# Replacements in a minibinder against the molybdopterin synthase sulfur carrier subunit

The target was the molybdopterin synthase sulfur carrier subunit from the Terrabacteria group.

Target sequence: MGVAGTAVTVRLPGSLREIVGGTGKIEARGETLGDVIANIEARFPGFAGRVLDEKGALRTYVTVFIGEKDARAIGGTAARIPEGAEVMLVPAMAGGQAG

Starting binder sequence: SKKDEVEQKLFDNALREVQRGKRRRHRRQGGKALSEEETLRIIKYYHRRYLRRIRKFRRLARAAGGGDDEEAMAAIYEEVNQ

In silico complex, binder last:
């Protein structure tokens, strides 16, 4: 059921928490992942730039899970947010290279 | 609440496990950079473990009658991390 009044919980890695006031999770709203990101950006300027590239696509070094699913596999920013799902952002930087 | 604090701890632990797993794989490959596929595989592995732990934690916390009993939440945390 796609009722637009349901909050979604977004869990954040430590590198993003300063942008949102130090919290590790945020309540947000949206029908798609893109809507959720925009909802957070409106409250915390700078958030979208850390998650999306200049074209508005998810940055390659951020993995986003919507529940159990990798958001890229189900539409990226167009991926729908099911009622009751949690969204989790995980740093996905390829390992093996010095920072 | 104490429940919220423990859930945050479980997520933070999963993030640390991802980084440790990436470092271990990098060493085992003789310093060779991990591919995007290898990196995603590691992330998915620890994400599934996190989901099992957080679901078990929530179930036990609900059965214990709430999220503000510090001693109960700590005991449940230890249980789900075994």
């Amino acid at each position: 059921m796609g009722v637009a009044g349901t909050a979604v919980t977004v869990r954040l890695p430590g590198s993003l928490r300063e942008i949102v006031g130090g919290t590790g999770k945020i309540e947000a709203r949206g029908e798609t992942l893109g809507d959720v990101i925009a909802n957070i950006e409106a409250r915390f300027p700078g958030f979208a730039g850390r998650v999306l590239d200049e074209k508005g696509a998810l940055r390659t070094y951020v993995t986003v899970f919507i529940g159990e699913k990798d958001a890229r596999a189900i539409g990226g920013t167009a991926a729908r947010i099911p009622e009751g799902a949690e969204v989790m952002l995980v740093p996905a930087m390829a390992g093996g290279q010095a920072g | 609440s104490k429940k919220d604090e423990v859930e945050q701890k479980l997520f933070d632990n999963a993030l640390r496990e991802v980084q440790r797993g990436k470092r271990r794989r990098h060493r085992r490959q003789g310093g060779k950079a991990l591919s995007e596929e290898e990196t995603l595989r590691i992330i998915k592995y620890y994400h599934r473990r996190y989901l099992r732990r957080i679901r078990k934690f929530r179930r036990l916390a609900r059965a214990a009658g709430g999220g503000d009993d510090e001693e109960a939440m700590a005991a449940i945390y230890e249980e789900v991390n075994q």

All structures and binding effects described here were computed, and none was measured.

## The start of helix 1

The first mutant changed the binder's D to W at position 4 and H to Q at position 26, both in helix 1. The predicted effect was strongly negative. D4 had formed a salt bridge with target K25, while H26 had no stable partner. Tryptophan cannot supply that charge pair, but the mutant could not be placed reliably on the target, so the cause remained uncertain.

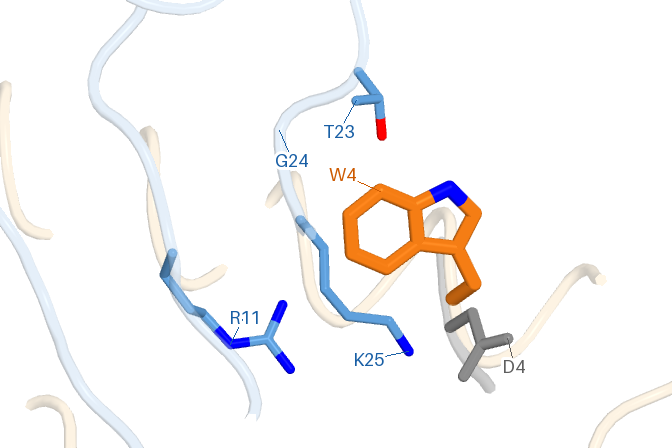
D to W at position 4 near target R11, G24 and K25, with the old side chain gray, the new one orange and target residues blue. Dashes in these pictures mark polar contacts in a single prediction; a bond that most other predictions lack is treated as absent in the text.

## Helix 2 and the target's strands

Q to N at position 8, together with I to E at position 43, was inferior by the score. N8 left target G24 to hydrogen-bond with target R11 and rest against R17. In helix 2, E43 kept target T63 and F65, adding a hydrogen bond to the threonine, but lost V90 and A92. A carboxylate may be poorly suited to this largely nonpolar patch.

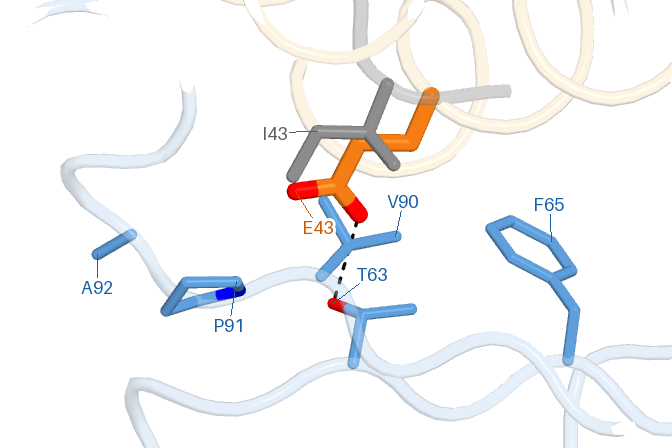
I to E at position 43, with target T63, F65, V90 and A92.

Changing L to F at position 40 and I to L at position 43 had a negative predicted effect. F40 lay against target F65 and D70, but L43 retained only T63, and binder Y50 lost its hydrogen bond to target R11. Leucine is about as hydrophobic as isoleucine, so the thinner contact suggested a problem of shape.

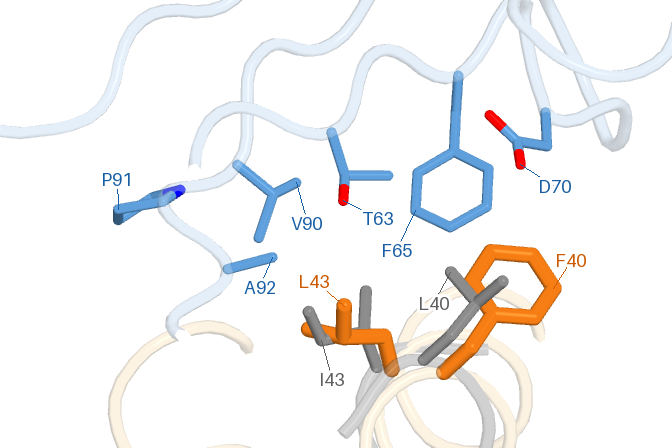
I to L at position 43 and L to F at position 40, with target T63, F65, D70 and V90.

The next mutant carried I to T at position 43 and I to M at position 54. It was superior by the score and became the parent sequence. T43 kept target T63, F65 and V90, though not A92, and M54 grazed target R11. Threonine shares isoleucine's branching near the backbone, which may have preserved the fit. The contacts did not explain the gain, particularly as binder H47 and R55 both lost target E68.

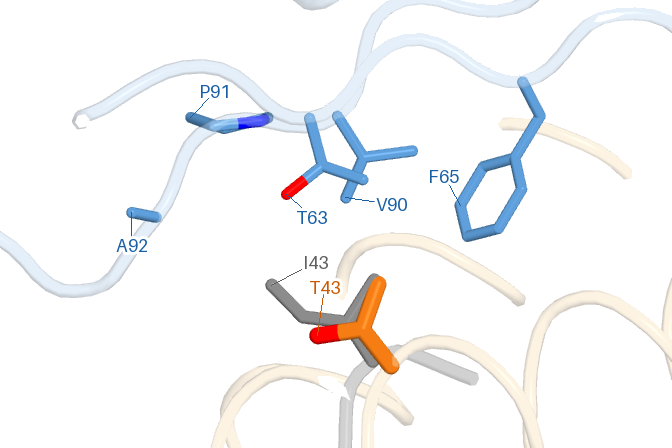
I to T at position 43, facing target T63, F65 and V90.

## Helix 1 and the target's C-terminal stretch

With F to Y at position 11 and L to K at position 34, the predicted effect was negative. Y11 kept the ring's contacts with target R11, L12 and M88 and added hydrogen bonds to the backbone of R11 and L89. Loop position 34 had no lasting contact either way. Burying a hydroxyl may have cost more than those bonds returned, although the loop replacement could also have contributed.

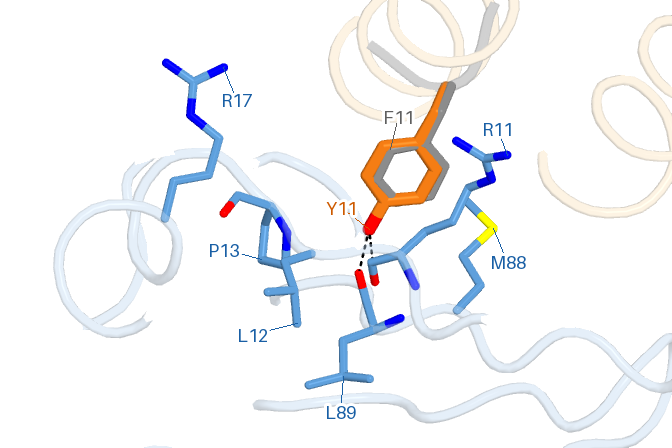
F to Y at position 11, among target R11, L12, M88 and L89.

A single replacement, K to L at position 22, proved superior by the score and was carried forward. The lysine had only brushed target P91, A92 and M93, whereas leucine settled against A92 and A94. Binder V18 also gained contact with target V90, and binder L40 with target D70. This nonpolar stretch of the target probably suited a hydrophobic partner better than a charged one.

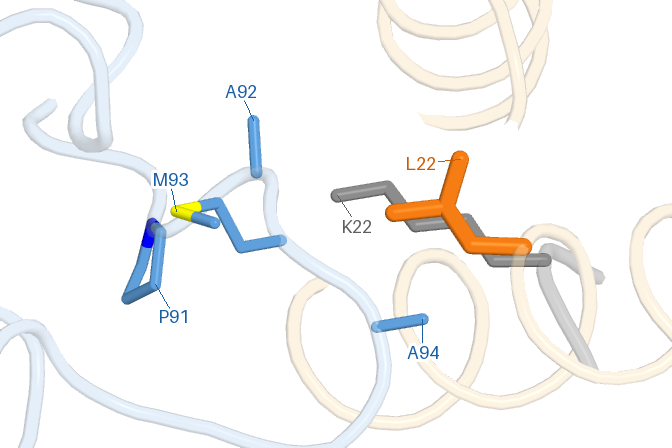
K to L at position 22, beside target P91, A92, M93 and A94.

D to N at position 12 was paired with L to M at position 22, and the mutant was far inferior by the score. The salt bridge from D12 to target R17 gave way to a hydrogen bond. M22 reached target A92 but not A94, and binder Q19 lost its hydrogen bond to the backbone of target P91. Either the missing charge or the reduced packing could have been responsible.

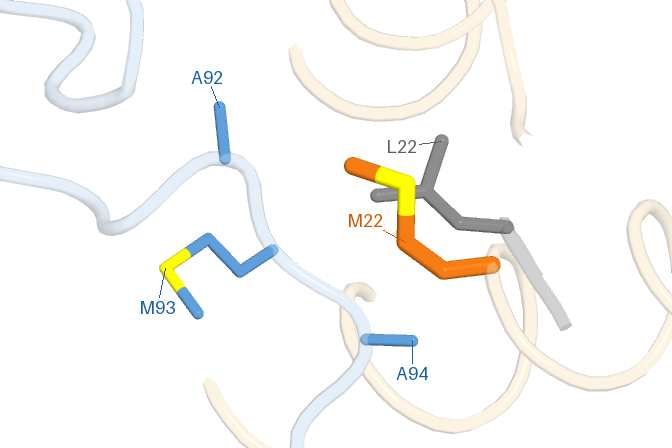
L to M at position 22, with target A92, M93 and A94.

## Charged contacts and outlying positions

For D to E at position 12 with R to I at position 58, the predicted effect was strongly negative. E12 still formed a salt bridge with target R17, although binder L22 lost target A94. I58 had no stable contact, ending both the bridge to target E86 and the like-charge approach to target R11. That bridge may have outweighed the repulsion, but the longer acid at position 12 could not be ruled out.

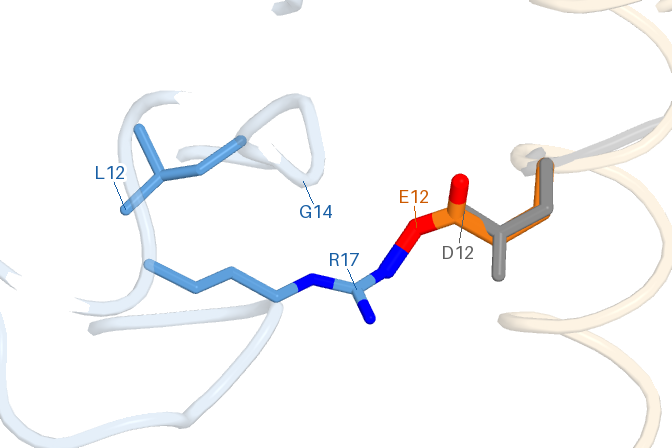
D to E at position 12, near target L12, G14 and R17.

Replacing the binder's A with Q at position 74 left the score about level with the parent sequence, and the change was not kept. Neither residue at this helix 3 position engaged the target.

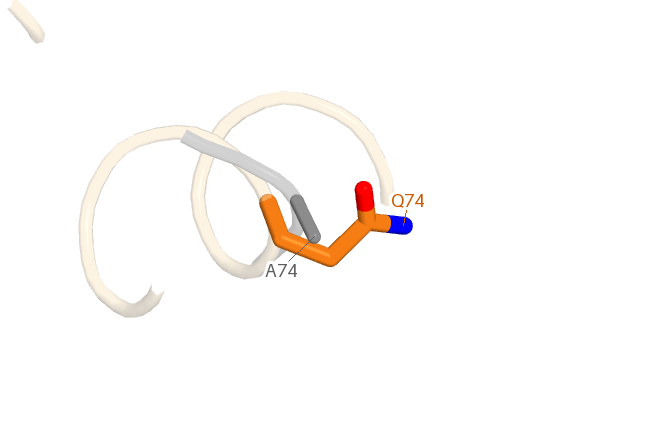
A to Q at position 74, with no target residue near enough to be drawn.

## The middle of helices 1 and 2

A to L at position 14 and K to Q at position 44 together had a positive predicted effect, and both entered the parent sequence. L14 made slight contact with target V90, which alanine had not, while Q44 lay against target F65 as lysine had. Binder H47 regained target E68 but lost its hydrogen bond to the G67 backbone. Extra nonpolar bulk near V90 may have helped, though neither replacement was tested alone.

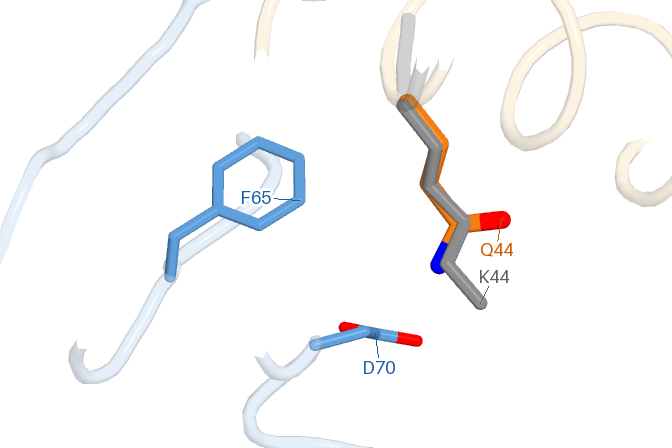
K to Q at position 44, beside target F65 and D70.

R to K at position 23 was roughly neutral by the score and was not retained. Neither basic side chain had a lasting target partner. Binder T43 lost its contact with target V90 at no evident cost.

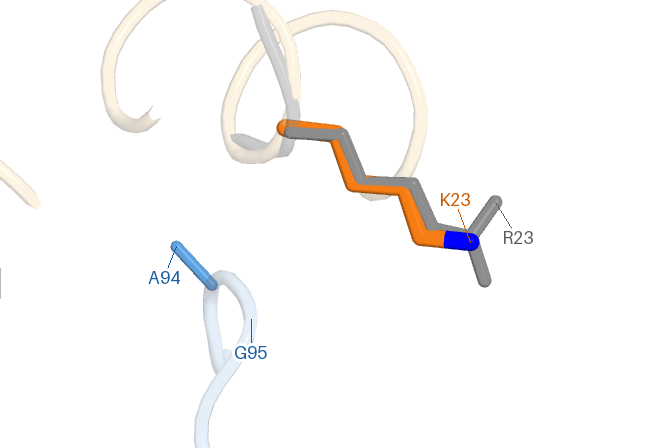
R to K at position 23, near target A94 and G95.

The mutant with F to L at position 11 and V to I at position 18 was far inferior by the score. L11 kept target R11 and M88 and picked up P13, but lost L12 and V90. I18 only skimmed target V90, and binder L15, Q19 and L22 lost contacts with target V90, P91 and M93, respectively. These apparently mild replacements seemed to have loosened much of helix 1.

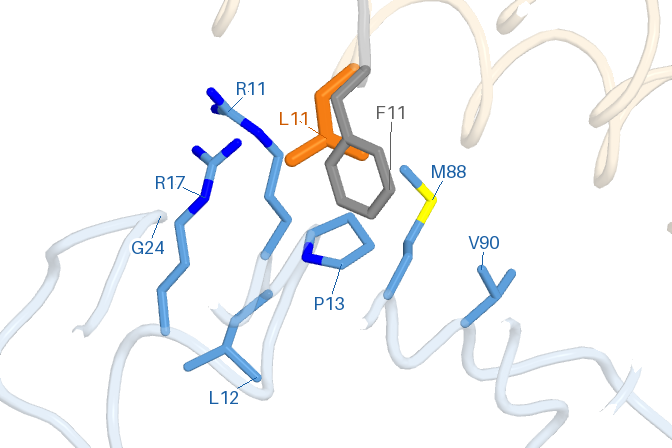
F to L at position 11, among target R11, L12, P13, M88 and V90.

Next came E to K at position 7 with L to A at position 14, and the predicted effect was strongly negative. K7 hardly met target R11, with which E7 had formed a salt bridge. A14 no longer reached target V90, and neither did binder F11. A positive charge facing arginine was a plausible liability, here combined with the reversal of an earlier replacement.

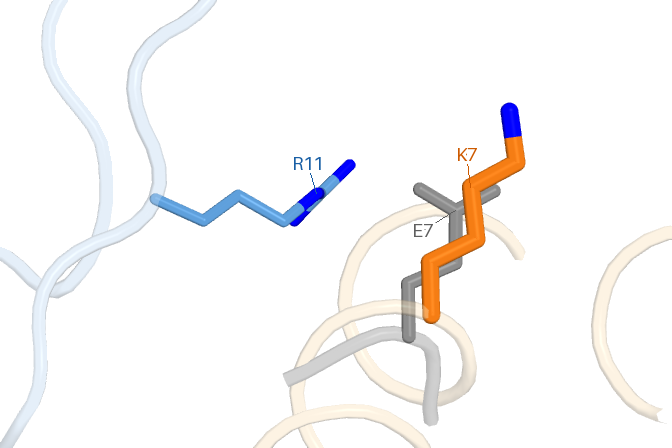
E to K at position 7, opposite target R11.

L to K at position 22 and T to I at position 43 restored starting residues, and the result was inferior by the score. K22 hydrogen-bonded to the backbone of target A92 in place of leucine's packing across A92, M93 and A94. Binder F11 and V18 lost target V90, and Q19 its bond to target P91. I43 regained target A92. The outcome agreed with the earlier preference for leucine at position 22 but left threonine's own contribution unresolved.

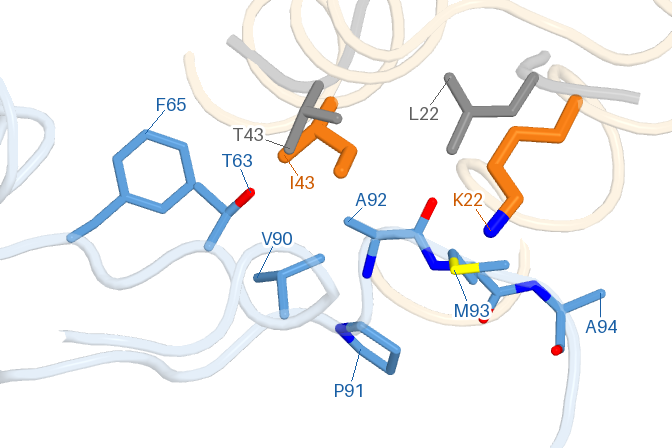
T to I at position 43 and L to K at position 22, with target T63, F65 and V90 through A94.

## The flanks around target E68 and R11

Combining L to Y at position 15 with L to E at position 51 gave a large negative predicted effect. Y15 kept target P13, traded V90 for P91 and hydrogen-bonded to target S15. E51 stayed against target E68, now placing like charges together. Repulsion there and disturbed packing around V90 were both plausible causes.

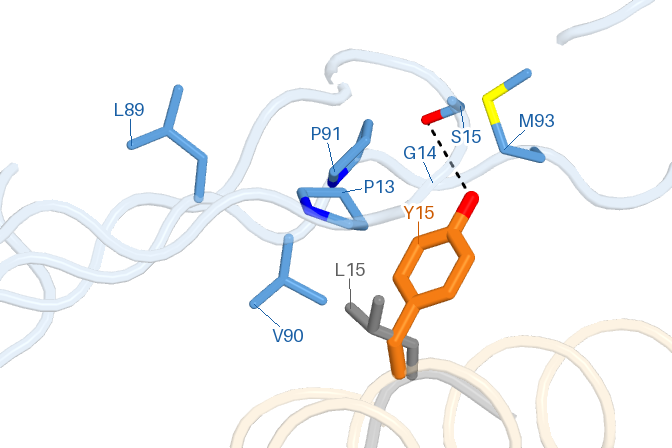
L to Y at position 15, near target P13, S15, V90 and P91.

Q to E at position 8 made little difference to the score, so glutamine stayed. E8 exchanged contact with target G24 for a salt bridge with R17, while binder T43 lost target V90. Since R17 already paired with binder D12, another acid may have had little to add.

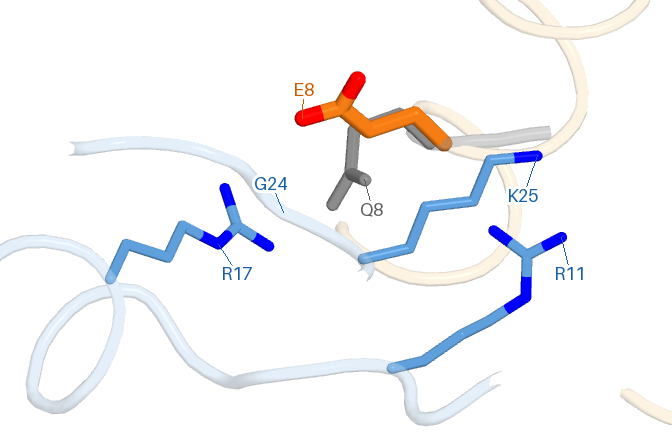
Q to E at position 8, with target R11, R17, G24 and K25.

The predicted effect of H to K at position 26 with L to I at position 51 was about neutral, and the parent sequence stood. Position 26 remained at the fringe of target A94, and I51 leaned on target E68 as leucine had. Binder H47 recovered its hydrogen bond to the backbone of target G67 without apparent benefit.

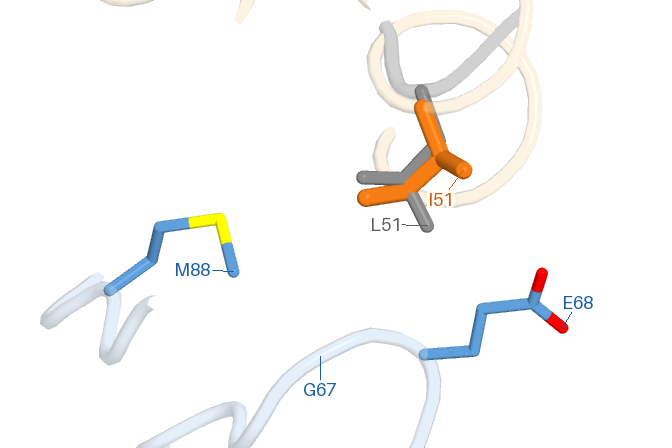
L to I at position 51, beside target G67, E68 and M88.

On its own, E to V at position 7 was inferior by the score. Valine still touched target R11 but could not form the salt bridge. Binder D4 and Q8 took up polar contacts with that arginine, while binder F11 lost target V90 and L40 lost target D70. As with lysine at this position, the result suggested that the acid was worth keeping.

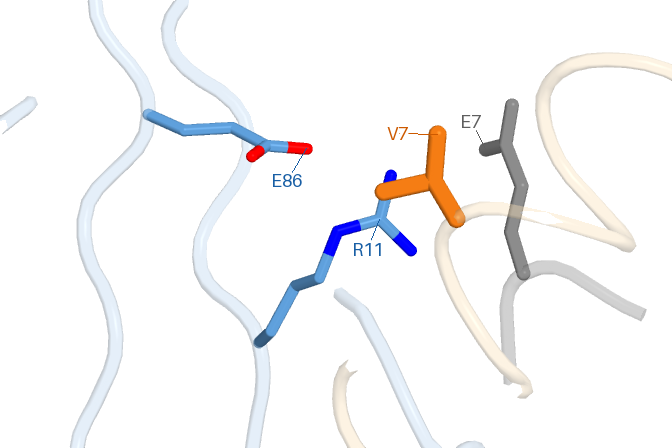
E to V at position 7, near target R11 and E86.

D to N at position 12, this time with L to A at position 51, had a negative predicted effect. N12 again made a hydrogen bond to target R17 in place of the salt bridge. A51 still touched target E68, and binder F11 lost target V90. Both mutants containing N12 fell behind, which suggested a role for the charge without isolating it.

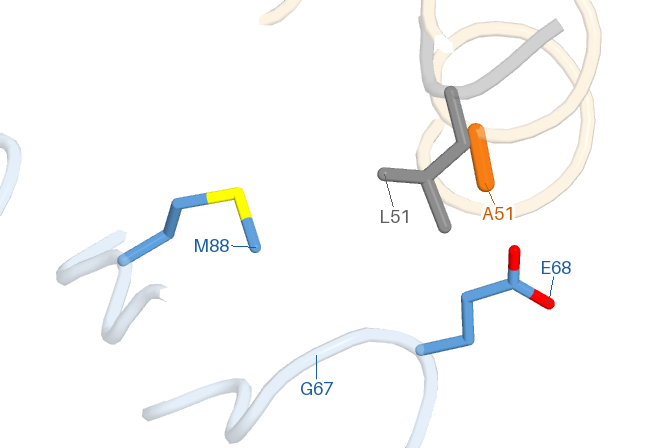
L to A at position 51, with target G67, E68 and M88.

## The whole interface

The best design carried A to L at position 14, K to L at position 22, I to T at position 43, K to Q at position 44 and I to M at position 54. It was far superior to the starting binder by the score, and its interface was predicted with confidence.

Final binder sequence: SKKDEVEQKLFDNLLREVQRGLRRRHRRQGGKALSEEETLRITQYYHRRYLRRMRKFRRLARAAGGGDDEEAMAAIYEEVNQ

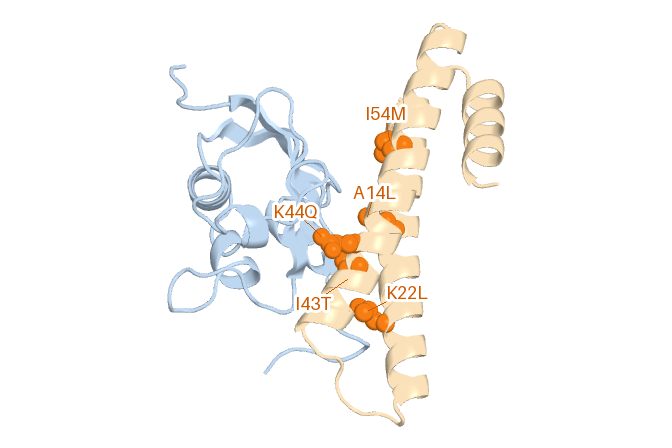
The final complex, with the target pale blue, the binder pale orange and side chains that differ from the start as orange spheres.

The predictions favored a nonpolar face on helix 1: phenylalanine at position 11 against target R11, L12, M88 and V90, binder L15 and V18 over V90, and leucine at position 22 along target A92 to A94. Of the retained replacements, only that leucine was shown to help by itself. On helix 2, the favored design put a small branched threonine at position 43 against target T63, F65 and V90, with binder Q44, H47 and Y50 covering target F65 and M88 between them.

Around this core, the predictions favored complementary charges: binder D4 with target K25, E7 with target R11, D12 with target R17, and R58 with target E86. The evidence was most direct for E7. The changes to avoid, mostly inferred from paired replacements, were breaking those pairs, placing an acid at position 43 or beside target E68, returning lysine to position 22, and reshaping binder F11 or L15. New hydrogen bonds repeatedly appeared in mutants with weaker predicted binding, so they were a poor substitute for close nonpolar fit and matched charges.